The target is a beta/gamma crystallin from Simplicispira metamorpha.

Target sequence: MLGASAICLGFVSTISNAQTANPGTCEIYRDFDYKGASGNVVGNQQKGDAVIFTDQANAPADLVGFLSNKVGYRVFYDKSWNNSISSVKVAAGCTVELHGSLKMQQGSVMPFKSYTSDTPRFNAADNDKAQMVICRCK

Starting nanobody (VHH), numbered sequentially along the chain: QVQLVESGGGLVQPRGSLRLSCAASGFSISTYLMSWYRQAPGKEREMVSTISDDGGFTNYSDSVKGRFTISRDNAKNTVYLHMNSLKPEDTAVYYCNADKEGYDPWGQGTQVTVSS

Modelled complex:
């Protein structure tokens, strides 16, 4: 474990930007430290952004319709992931966006958090909050 | 006639490998979420792995992640479960399931036995 050789504030070090997910993928995990059930999402640029609705019952119909019909998006539904994501692995060139509000704002949706690298432990503000996840890889 | 038929089960040594197949007939799997479940004697049926219709989203239970890989070949109308590093606790009947909007046929199952 190459850890906190740099600083005690937050677990960020110059080598903690690990990228261990398979190329072109985002991986979501039920528990901290990549434990619990796993979900694996392909977000490669030729197939478009991957969107997982985890709280379909509360998703506004206009948002669901917008994303389902948008060129460059692929939509999946899995309520088992609702409010239950605690860690992620993110391939190089990928971003995982976490969304808690499913309301469009200014003609778009805005994440409450984005990750570009492996994150073994969400902080309390982000933990178990996602209701929609977007995996975007360039 | 809609049918899912699992195959590839058998007796295997610990740390061994097996590949299960689930062949569908009477319908196309290309628009279905496909899943593997398993049931050991005296236990409830549990999810092992799922794969979305285009293969772009896969799930694994904690007990199998890192050891099992689900895949699909829509052209052959078949779903696979590649099982590696098998343990005695993987002993179960493995079932294939297809799900689309409340229509979710099940296969009859294939027995996997990992010797202790």
């Amino acid at each position: 474990m190459l850890g906190a050789s740099a600083i005690c504030l937050g677990f960020v070090s110059t080598i903690s930007n690990a990228q261990t997910a398979n190329p072109g993928t985002c991986e979501i995990y039920r528990d901290f430290d990549y434990k619990g059930a796993s979900g694996n999402v392909v977000g490669n640029q030729q197939k478009g952004d991957a969107v997982i609705f985890t709280d379909q019952a509360n998703a506004p119909a206009d948002l669901v319709g917008f994303l389902s019909n948008k060129v460059g998006y692929r939509v999946f539904y899995d309520k088992s992931w609702n409010n239950s994501i605690s860690s992620v692995k993110v391939a190089a060139g990928c971003t995982v966006e976490l969304h808690g509000s499913l309301k469009m704002q200014q003609g778009s949706v805005m994440p409450f958090k984005s990750y570009t690298s492996d994150t073994p432990r969400f902080n309390a503000a982000d933990n178990d909050k996602a209701q929609m996840v977007i995996c975007r890889c360039k | 006639q809609v049918q899912l038929v699992e195959s590839g089960g058998g007796l295997v040594q610990p740390r061994g490998s097996l590949r299960l197949s689930c062949a569908a007939s009477g319908f196309s799997i290309s628009t279905y979420l496909m899943s593997w479940y398993r049931q050991a004697p005296g236990k409830e049926r549990e999810m092992v792995s799922t794969i979305s219709d285009d293969g772009g989203f896969t799930n694994y239970s904690d007990s199998v992640k890192g050891r099992f890989t689900i895949s699909r070949d829509n052209a052959k109308n078949t779903v696979y479960l590649h099982m590696n590093s098998l343990k005695p606790e993987d002993t179960a009947v493995y079932y294939c399931n297809a799900d689309k909007e409340g229509y979710d046929p099940w296969g009859q199952g294939t027995q996997v036995t990992v010797s202790s």

Every structure and effect on binding described here is predicted by computation, not measured.

## Round 1

With Leu33Ala/Asp53Thr/Asn59Thr, the nanobody ranks higher and becomes the parent sequence. In CDR2, Asn59 hydrogen-bonds to target Asp78 and Trp81, whereas Thr59 rests against Trp81, whose aromatic ring may suit threonine's methyl group. Thr53, also in CDR2, gains a light touch on target Phe76, while position 33 in CDR1 has no stable contact before or after. The gain belongs to the set, and all three mutations are carried forward.

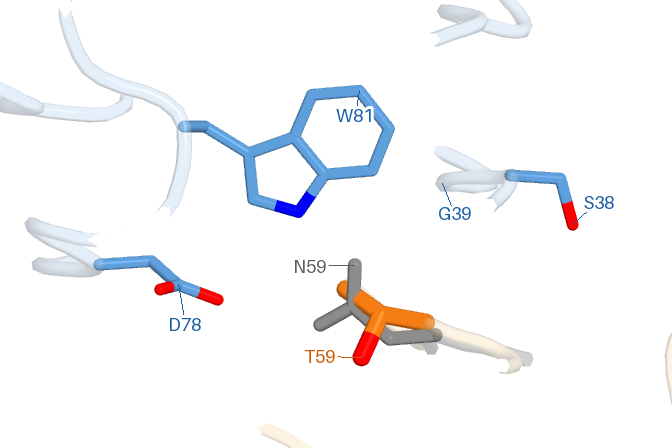
Asn59Thr, with the old side chain gray, the new one orange, and target Ser38, Gly39, Asp78 and Trp81 blue. Each close-up shows one of several predicted models, with close polar atoms joined by dashes; only those that persist from model to model count as bonds in the text.

## Round 2

Asp54Asn/Gly56Val/Glu101Ala ranks far lower than the parent sequence. In the parent, Asp54 and the CDR3 residue Glu101 form salt bridges with target Arg74 and Lys79, respectively, and Gly56 shares a backbone hydrogen bond with target Val42. The variant cannot be placed reliably, perhaps because it loses both charges while adding bulk where the backbones meet.

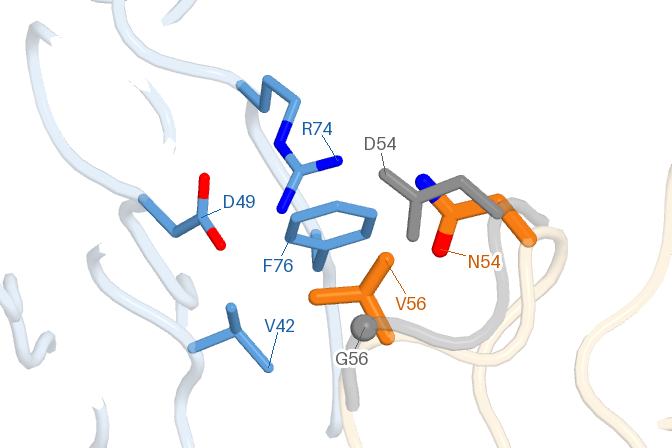
Gly56Val and Asp54Asn beside target Val42, Asp49, Arg74 and Phe76.

## Round 3

Ser52Pro/Asp54Leu/Gly56Ala/Phe57Tyr is much less likely to bind, by the model. The parent's Ser52 lies against target Phe76, and its Phe57 sits in a largely nonpolar patch that includes target Ile28, Val41, Ile52 and Phe76. No dependable complex emerges for the variant. A tyrosine hydroxyl may be costly to bury there, but the lost Asp54 charge or a distorted CDR2 could also be responsible.

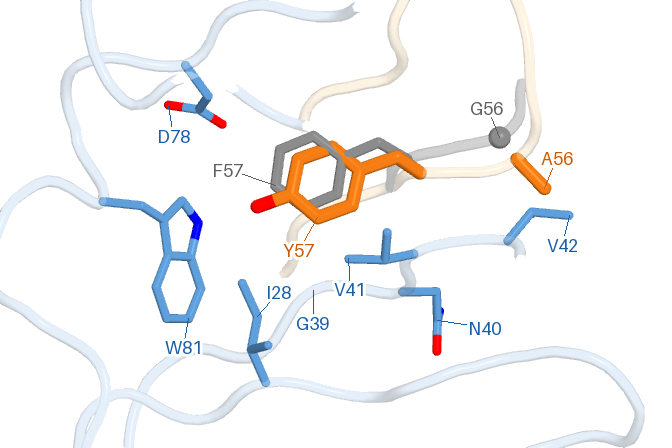
Phe57Tyr and Gly56Ala among target residues including Ile28, Val41, Val42 and Trp81.

## Round 4

The modelled interface deteriorates sharply with Thr58Ser/Thr59Ile/Lys100Thr. In the parent sequence, Thr58 pairs its backbone with target Asn40, Thr59 meets target Trp81, and Lys100 in CDR3 has no lasting partner. The variant's position is uncertain, so disruption of the two adjacent CDR2 contacts is only a plausible cause.

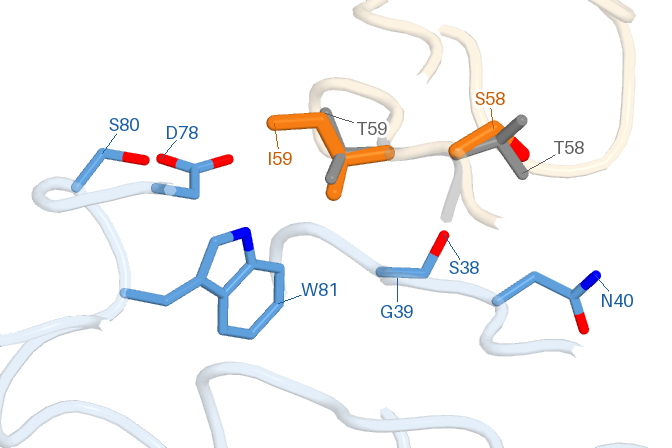
Thr59Ile and Thr58Ser laid onto the parent's pose, near target Asn40, Asp78 and Trp81.

## Round 5

Thr53Ser/Asp54Thr/Gly56Leu/Thr58Ser ranks far lower. The backbone bonds to target Val42 and Asn40 survive, and Leu56 adds packing against target Val42, Arg74 and Phe76. However, Thr54 cannot keep the salt bridge to Arg74, Ser53 loses touch with Phe76, and Phe57 exchanges target Ile28 and Ile52 for Val51. The added nonpolar contact apparently fails to repay these changes.

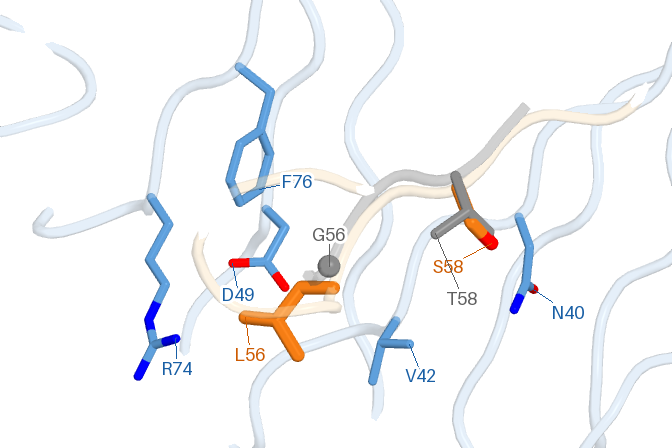
Gly56Leu and Thr58Ser with target Asn40, Val42, Arg74 and Phe76.

## Round 6

The single mutation Thr58Gly makes binding much less likely, by the model. Gly58 keeps the backbone hydrogen bond to target Asn40, so the contacts do not explain the drop. One inference is that threonine steadies the extended backbone needed for this pairing, whereas flexible glycine makes that shape more costly to adopt.

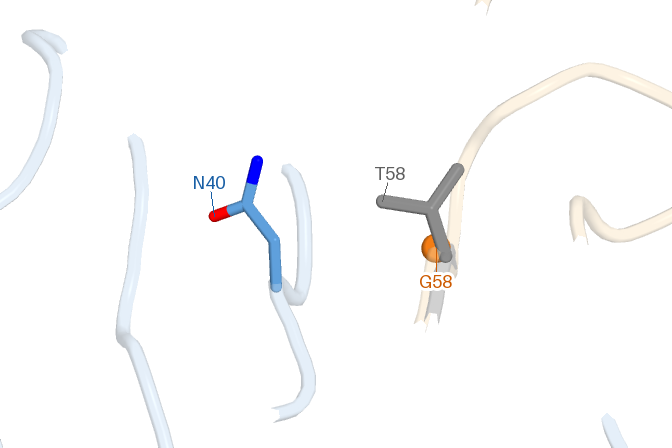
Thr58Gly next to target Asn40.

## Round 7

Ser52Trp/Phe57Asn/Thr58Gln/Thr59Gln ranks far below the parent sequence. The parent uses these positions to meet target Phe76, the patch around Val41, Asn40 and Trp81, respectively, but the variant has no trustworthy bound arrangement. Small, polar asparagine is probably a poor substitute for the Phe57 ring, and Trp52 may crowd the site, though neither effect is isolated.

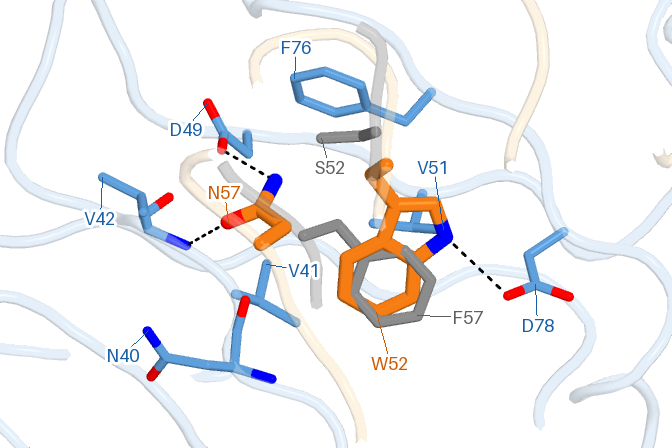
Phe57Asn and Ser52Trp near target Val41, Val51, Phe76 and Asp78.

## Round 8

Gly55Ser leaves the ranking essentially unchanged, and the parent sequence is retained. Gly55 in CDR2 has no stable contact, while Ser55 grazes target Val42. Elsewhere, binder Lys65 stops packing against target Gly36. This peripheral position seems to accept a small polar side chain without benefiting from it.

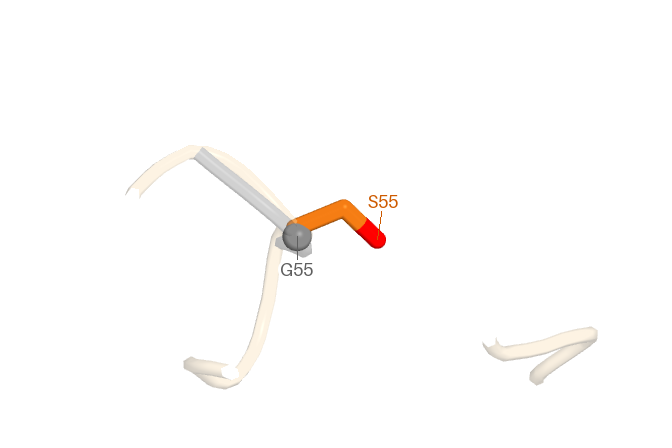
Gly55Ser, with no target residue close enough to be drawn.

## Round 9

With Gly56Ser/Phe57Gly/Thr58Gln/Glu101Arg, the modelled interface deteriorates severely. The set deletes the Phe57 ring, alters both neighbours that pair with the target backbone, and puts a positive charge where Glu101 pairs with target Lys79. Lost packing and charge repulsion are reasonable suspects, but the predicted complex is too uncertain to show new contacts.

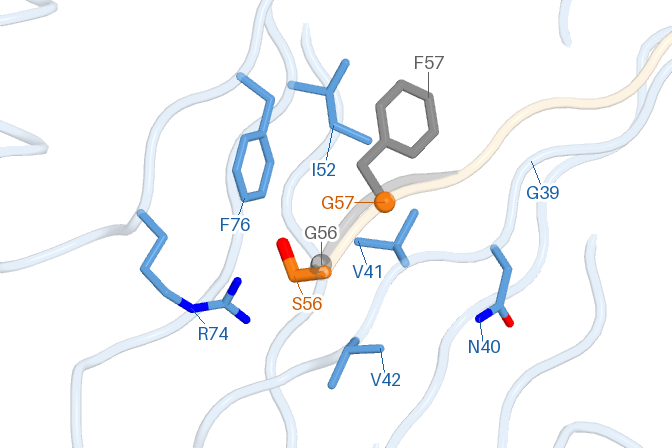
Phe57Gly and Gly56Ser superimposed on the parent's pose, with target Val41, Val42, Ile52 and Phe76.

## Round 10

Gly56Ser/Thr58Ile/Lys100Ala ranks much lower, with no reliable placement on the target. Lys100 has no stable contact to lose, which points tentatively to the backbone pairing of Gly56 and Thr58 with target Val42 and Asn40. Isoleucine is branched like threonine, so preserving that feature at position 58 is not enough in this combination.

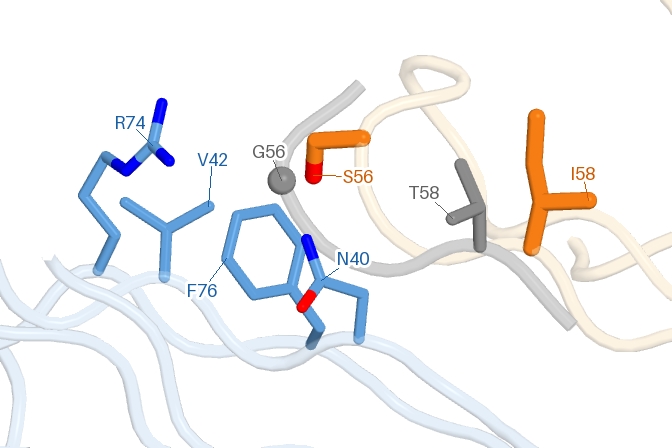
Gly56Ser and Thr58Ile beside target Asn40, Val42, Arg74 and Phe76.

## Round 11

Asp99Leu improves the modelled interface and joins the parent sequence. Neither side chain at this CDR3 position steadily contacts the target, so the effect appears indirect. Binder Phe57 gains target Val51 and Trp81 while losing Ile52, and binder Asp54 loses its salt bridge to target Arg74. Replacing a charge with a nonpolar group may change how CDR3 settles, but the contacts give no firm explanation.

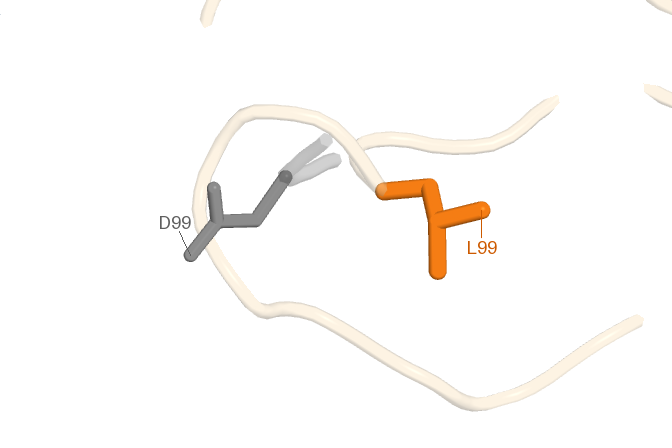
Asp99Leu, with no target residue near enough to appear.

## Round 12

Thr50Asn/Asp54Pro/Gly55Ser/Glu101Lys ranks higher and becomes the parent sequence. In CDR2, Thr50 only brushes target Asp78, whereas the Asn50 side chain offers an amide, and a hydrogen bond to target Ser80 appears. Pro54 maintains packing against target Phe76, a suitable partner for its nonpolar ring. Position 55 moves its light contact from target Val42 to Phe76. Glu101 by now has no stable partner, and Lys101 merely skims target Lys79.

The nanobody also shifts, bringing Thr31, Tyr32 and Ala33 of CDR1 against target Gln56, Asp55 and Asp78, respectively. In exchange, binder Ser52 and Phe57 give up packing against Phe76, and Gly56 loses its backbone bond to Val42. The broader footprint may explain the gain, which this round cannot assign to one mutation.

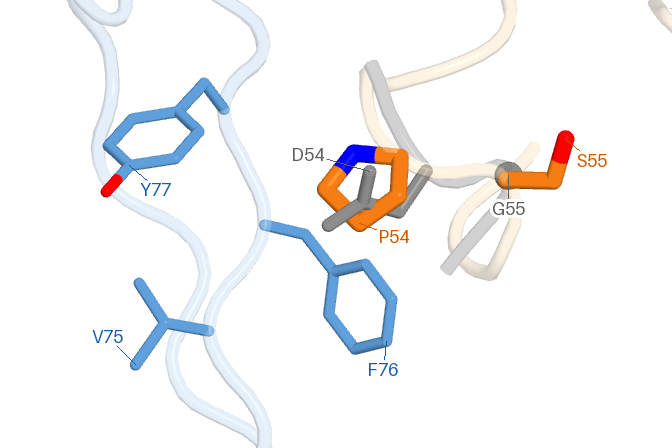
Asp54Pro and Gly55Ser near target Val75, Phe76 and Tyr77, with the old binder laid onto the new pose.

## Round 13

By the model, Thr53Ser/Ser55Tyr/Phe57Tyr/Thr59Ala is far less likely to bind. In the parent, Thr53 packs against target Tyr77 and bonds to its backbone, Ser55 grazes target Phe76, and Phe57 nestles among target Ile28, Val41, Val51 and Trp81. Thr59 hydrogen-bonds to Trp81 and also meets target Ala37. The variant finds no convincing fit, possibly because it trims both threonines while enlarging the other two side chains.

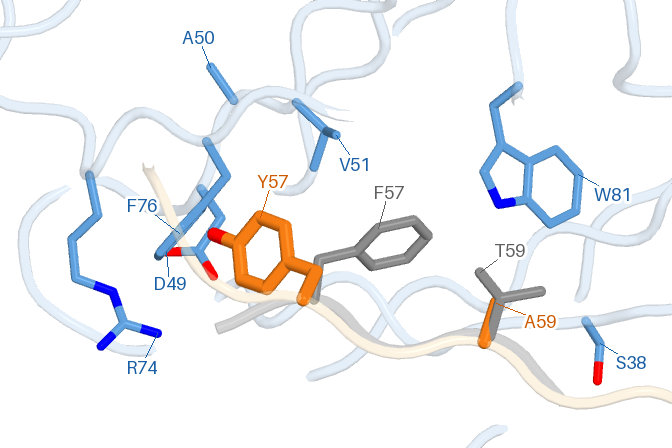
Phe57Tyr and Thr59Ala laid onto the parent's pose, near target Ser38, Val51, Phe76 and Trp81.

## Round 14

A large fall in rank follows Ala33Tyr/Ser55Met/Thr58Gln/Lys101Tyr. The parent's Ala33 sits against target Asp78, while the other three positions make only glancing contacts. Tyrosine may be too large for the space alanine occupies, but with four mutations and no dependable bound structure, this remains an inference.

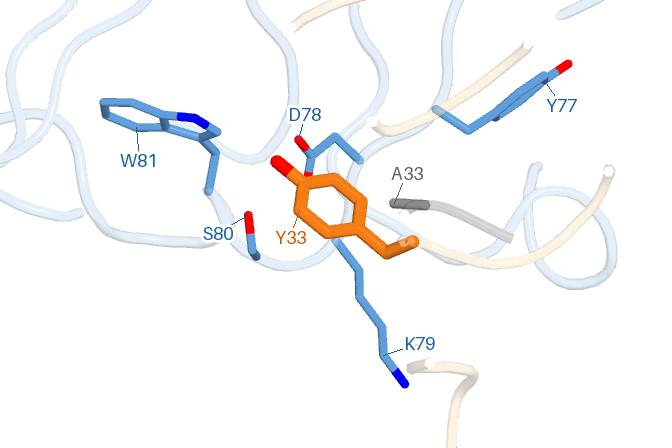
Ala33Tyr superimposed on the parent's pose, beside target Tyr77 through Trp81.

## Round 15

Ser52Lys alone makes the modelled interface deteriorate greatly. Ser52 in CDR2 lightly touches target Phe76, Tyr77 and Asp78, and the lysine variant cannot be positioned with confidence. Although Asp78 offers an opposite charge, there is probably too little room for a long, charged side chain. A residue with faint contacts can still be hard to replace.

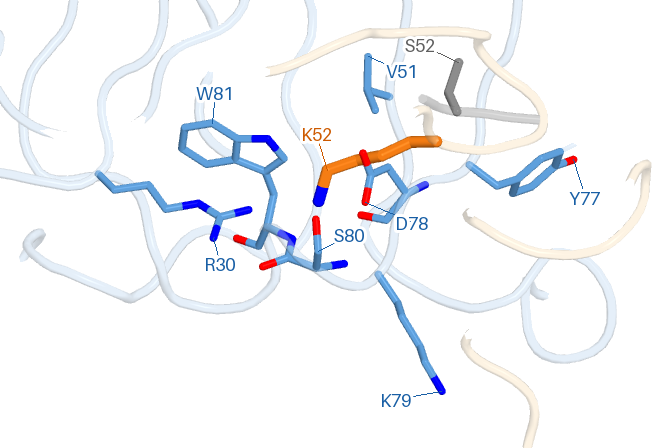
Ser52Lys laid onto the parent's pose, among target residues including Arg30, Tyr77, Asp78 and Trp81.

## Round 16

Pro54Asp, a return to the starting residue, ranks lower and is not kept. Both side chains lie against target Phe76, but the nanobody shifts. Binder Ser52 regains Phe76, Gly56 recovers its bond to target Val42, and Phe57 meets target Asp78, while CDR1 loses its packing. This partial reversal of round 12 suggests that proline, perhaps by restricting the CDR2 backbone, favors the orientation that engages CDR1.

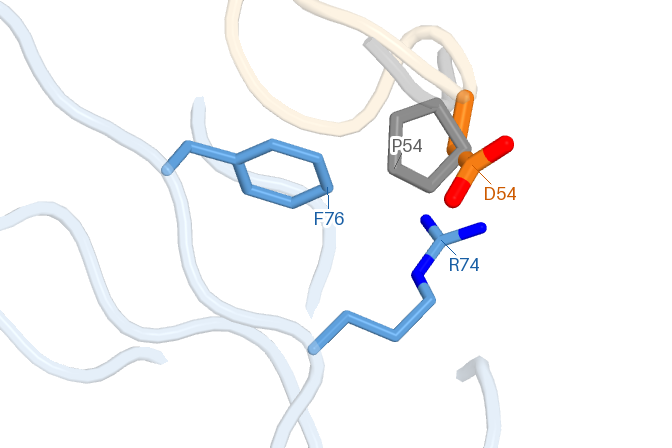
Pro54Asp near target Arg74 and Phe76, with the old binder laid onto the new pose.

## What the predictions favor

The best design comes from round 12 and ranks far higher than the start, with a confidently predicted interface. It carries Leu33Ala/Thr50Asn/Asp53Thr/Asp54Pro/Gly55Ser/Asn59Thr/Asp99Leu/Glu101Lys.

Final sequence: QVQLVESGGGLVQPRGSLRLSCAASGFSISTYAMSWYRQAPGKEREMVSNISTPSGFTTYSDSVKGRFTISRDNAKNTVYLHMNSLKPEDTAVYYCNALKKGYDPWGQGTQVTVSS

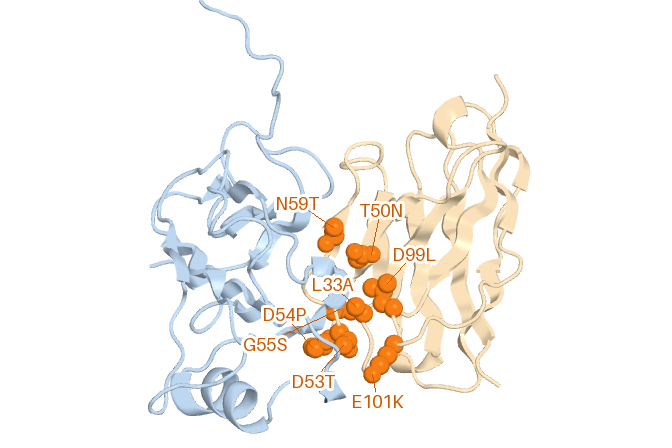
The final complex, with the target pale blue, the binder pale orange, and side chains that differ from the start as orange spheres.

The predictions favor an interface centred on CDR2. Phe57 supplies a nonpolar ring for target Ile28, Val41, Val51 and Trp81, and Pro54 covers target Phe76. Compact polar residues surround them: Asn50 bonds to target Ser80, while Thr53 and Thr59 combine packing and hydrogen bonding at target Tyr77 and Trp81, respectively.

Beyond CDR2, the model favors Thr31, Tyr32 and a small Ala33 against the target. It prefers leucine to aspartate at binder position 99, which in the final complex meets target Ser80 and makes a backbone hydrogen bond to Lys79. Framework residues Met47, Tyr60, Asp62 and Lys65 hold the target segment from Gly36 to Ser38. The earlier salt bridges to target Arg74 and Lys79 appear dispensable.

Single mutations argue against lysine at binder position 52, aspartate in place of Pro54, and glycine at 58, the last tested only in the earlier orientation. Replacing Gly56 or Phe57 is also disfavored in every predicted case, although that evidence comes entirely from combined mutations.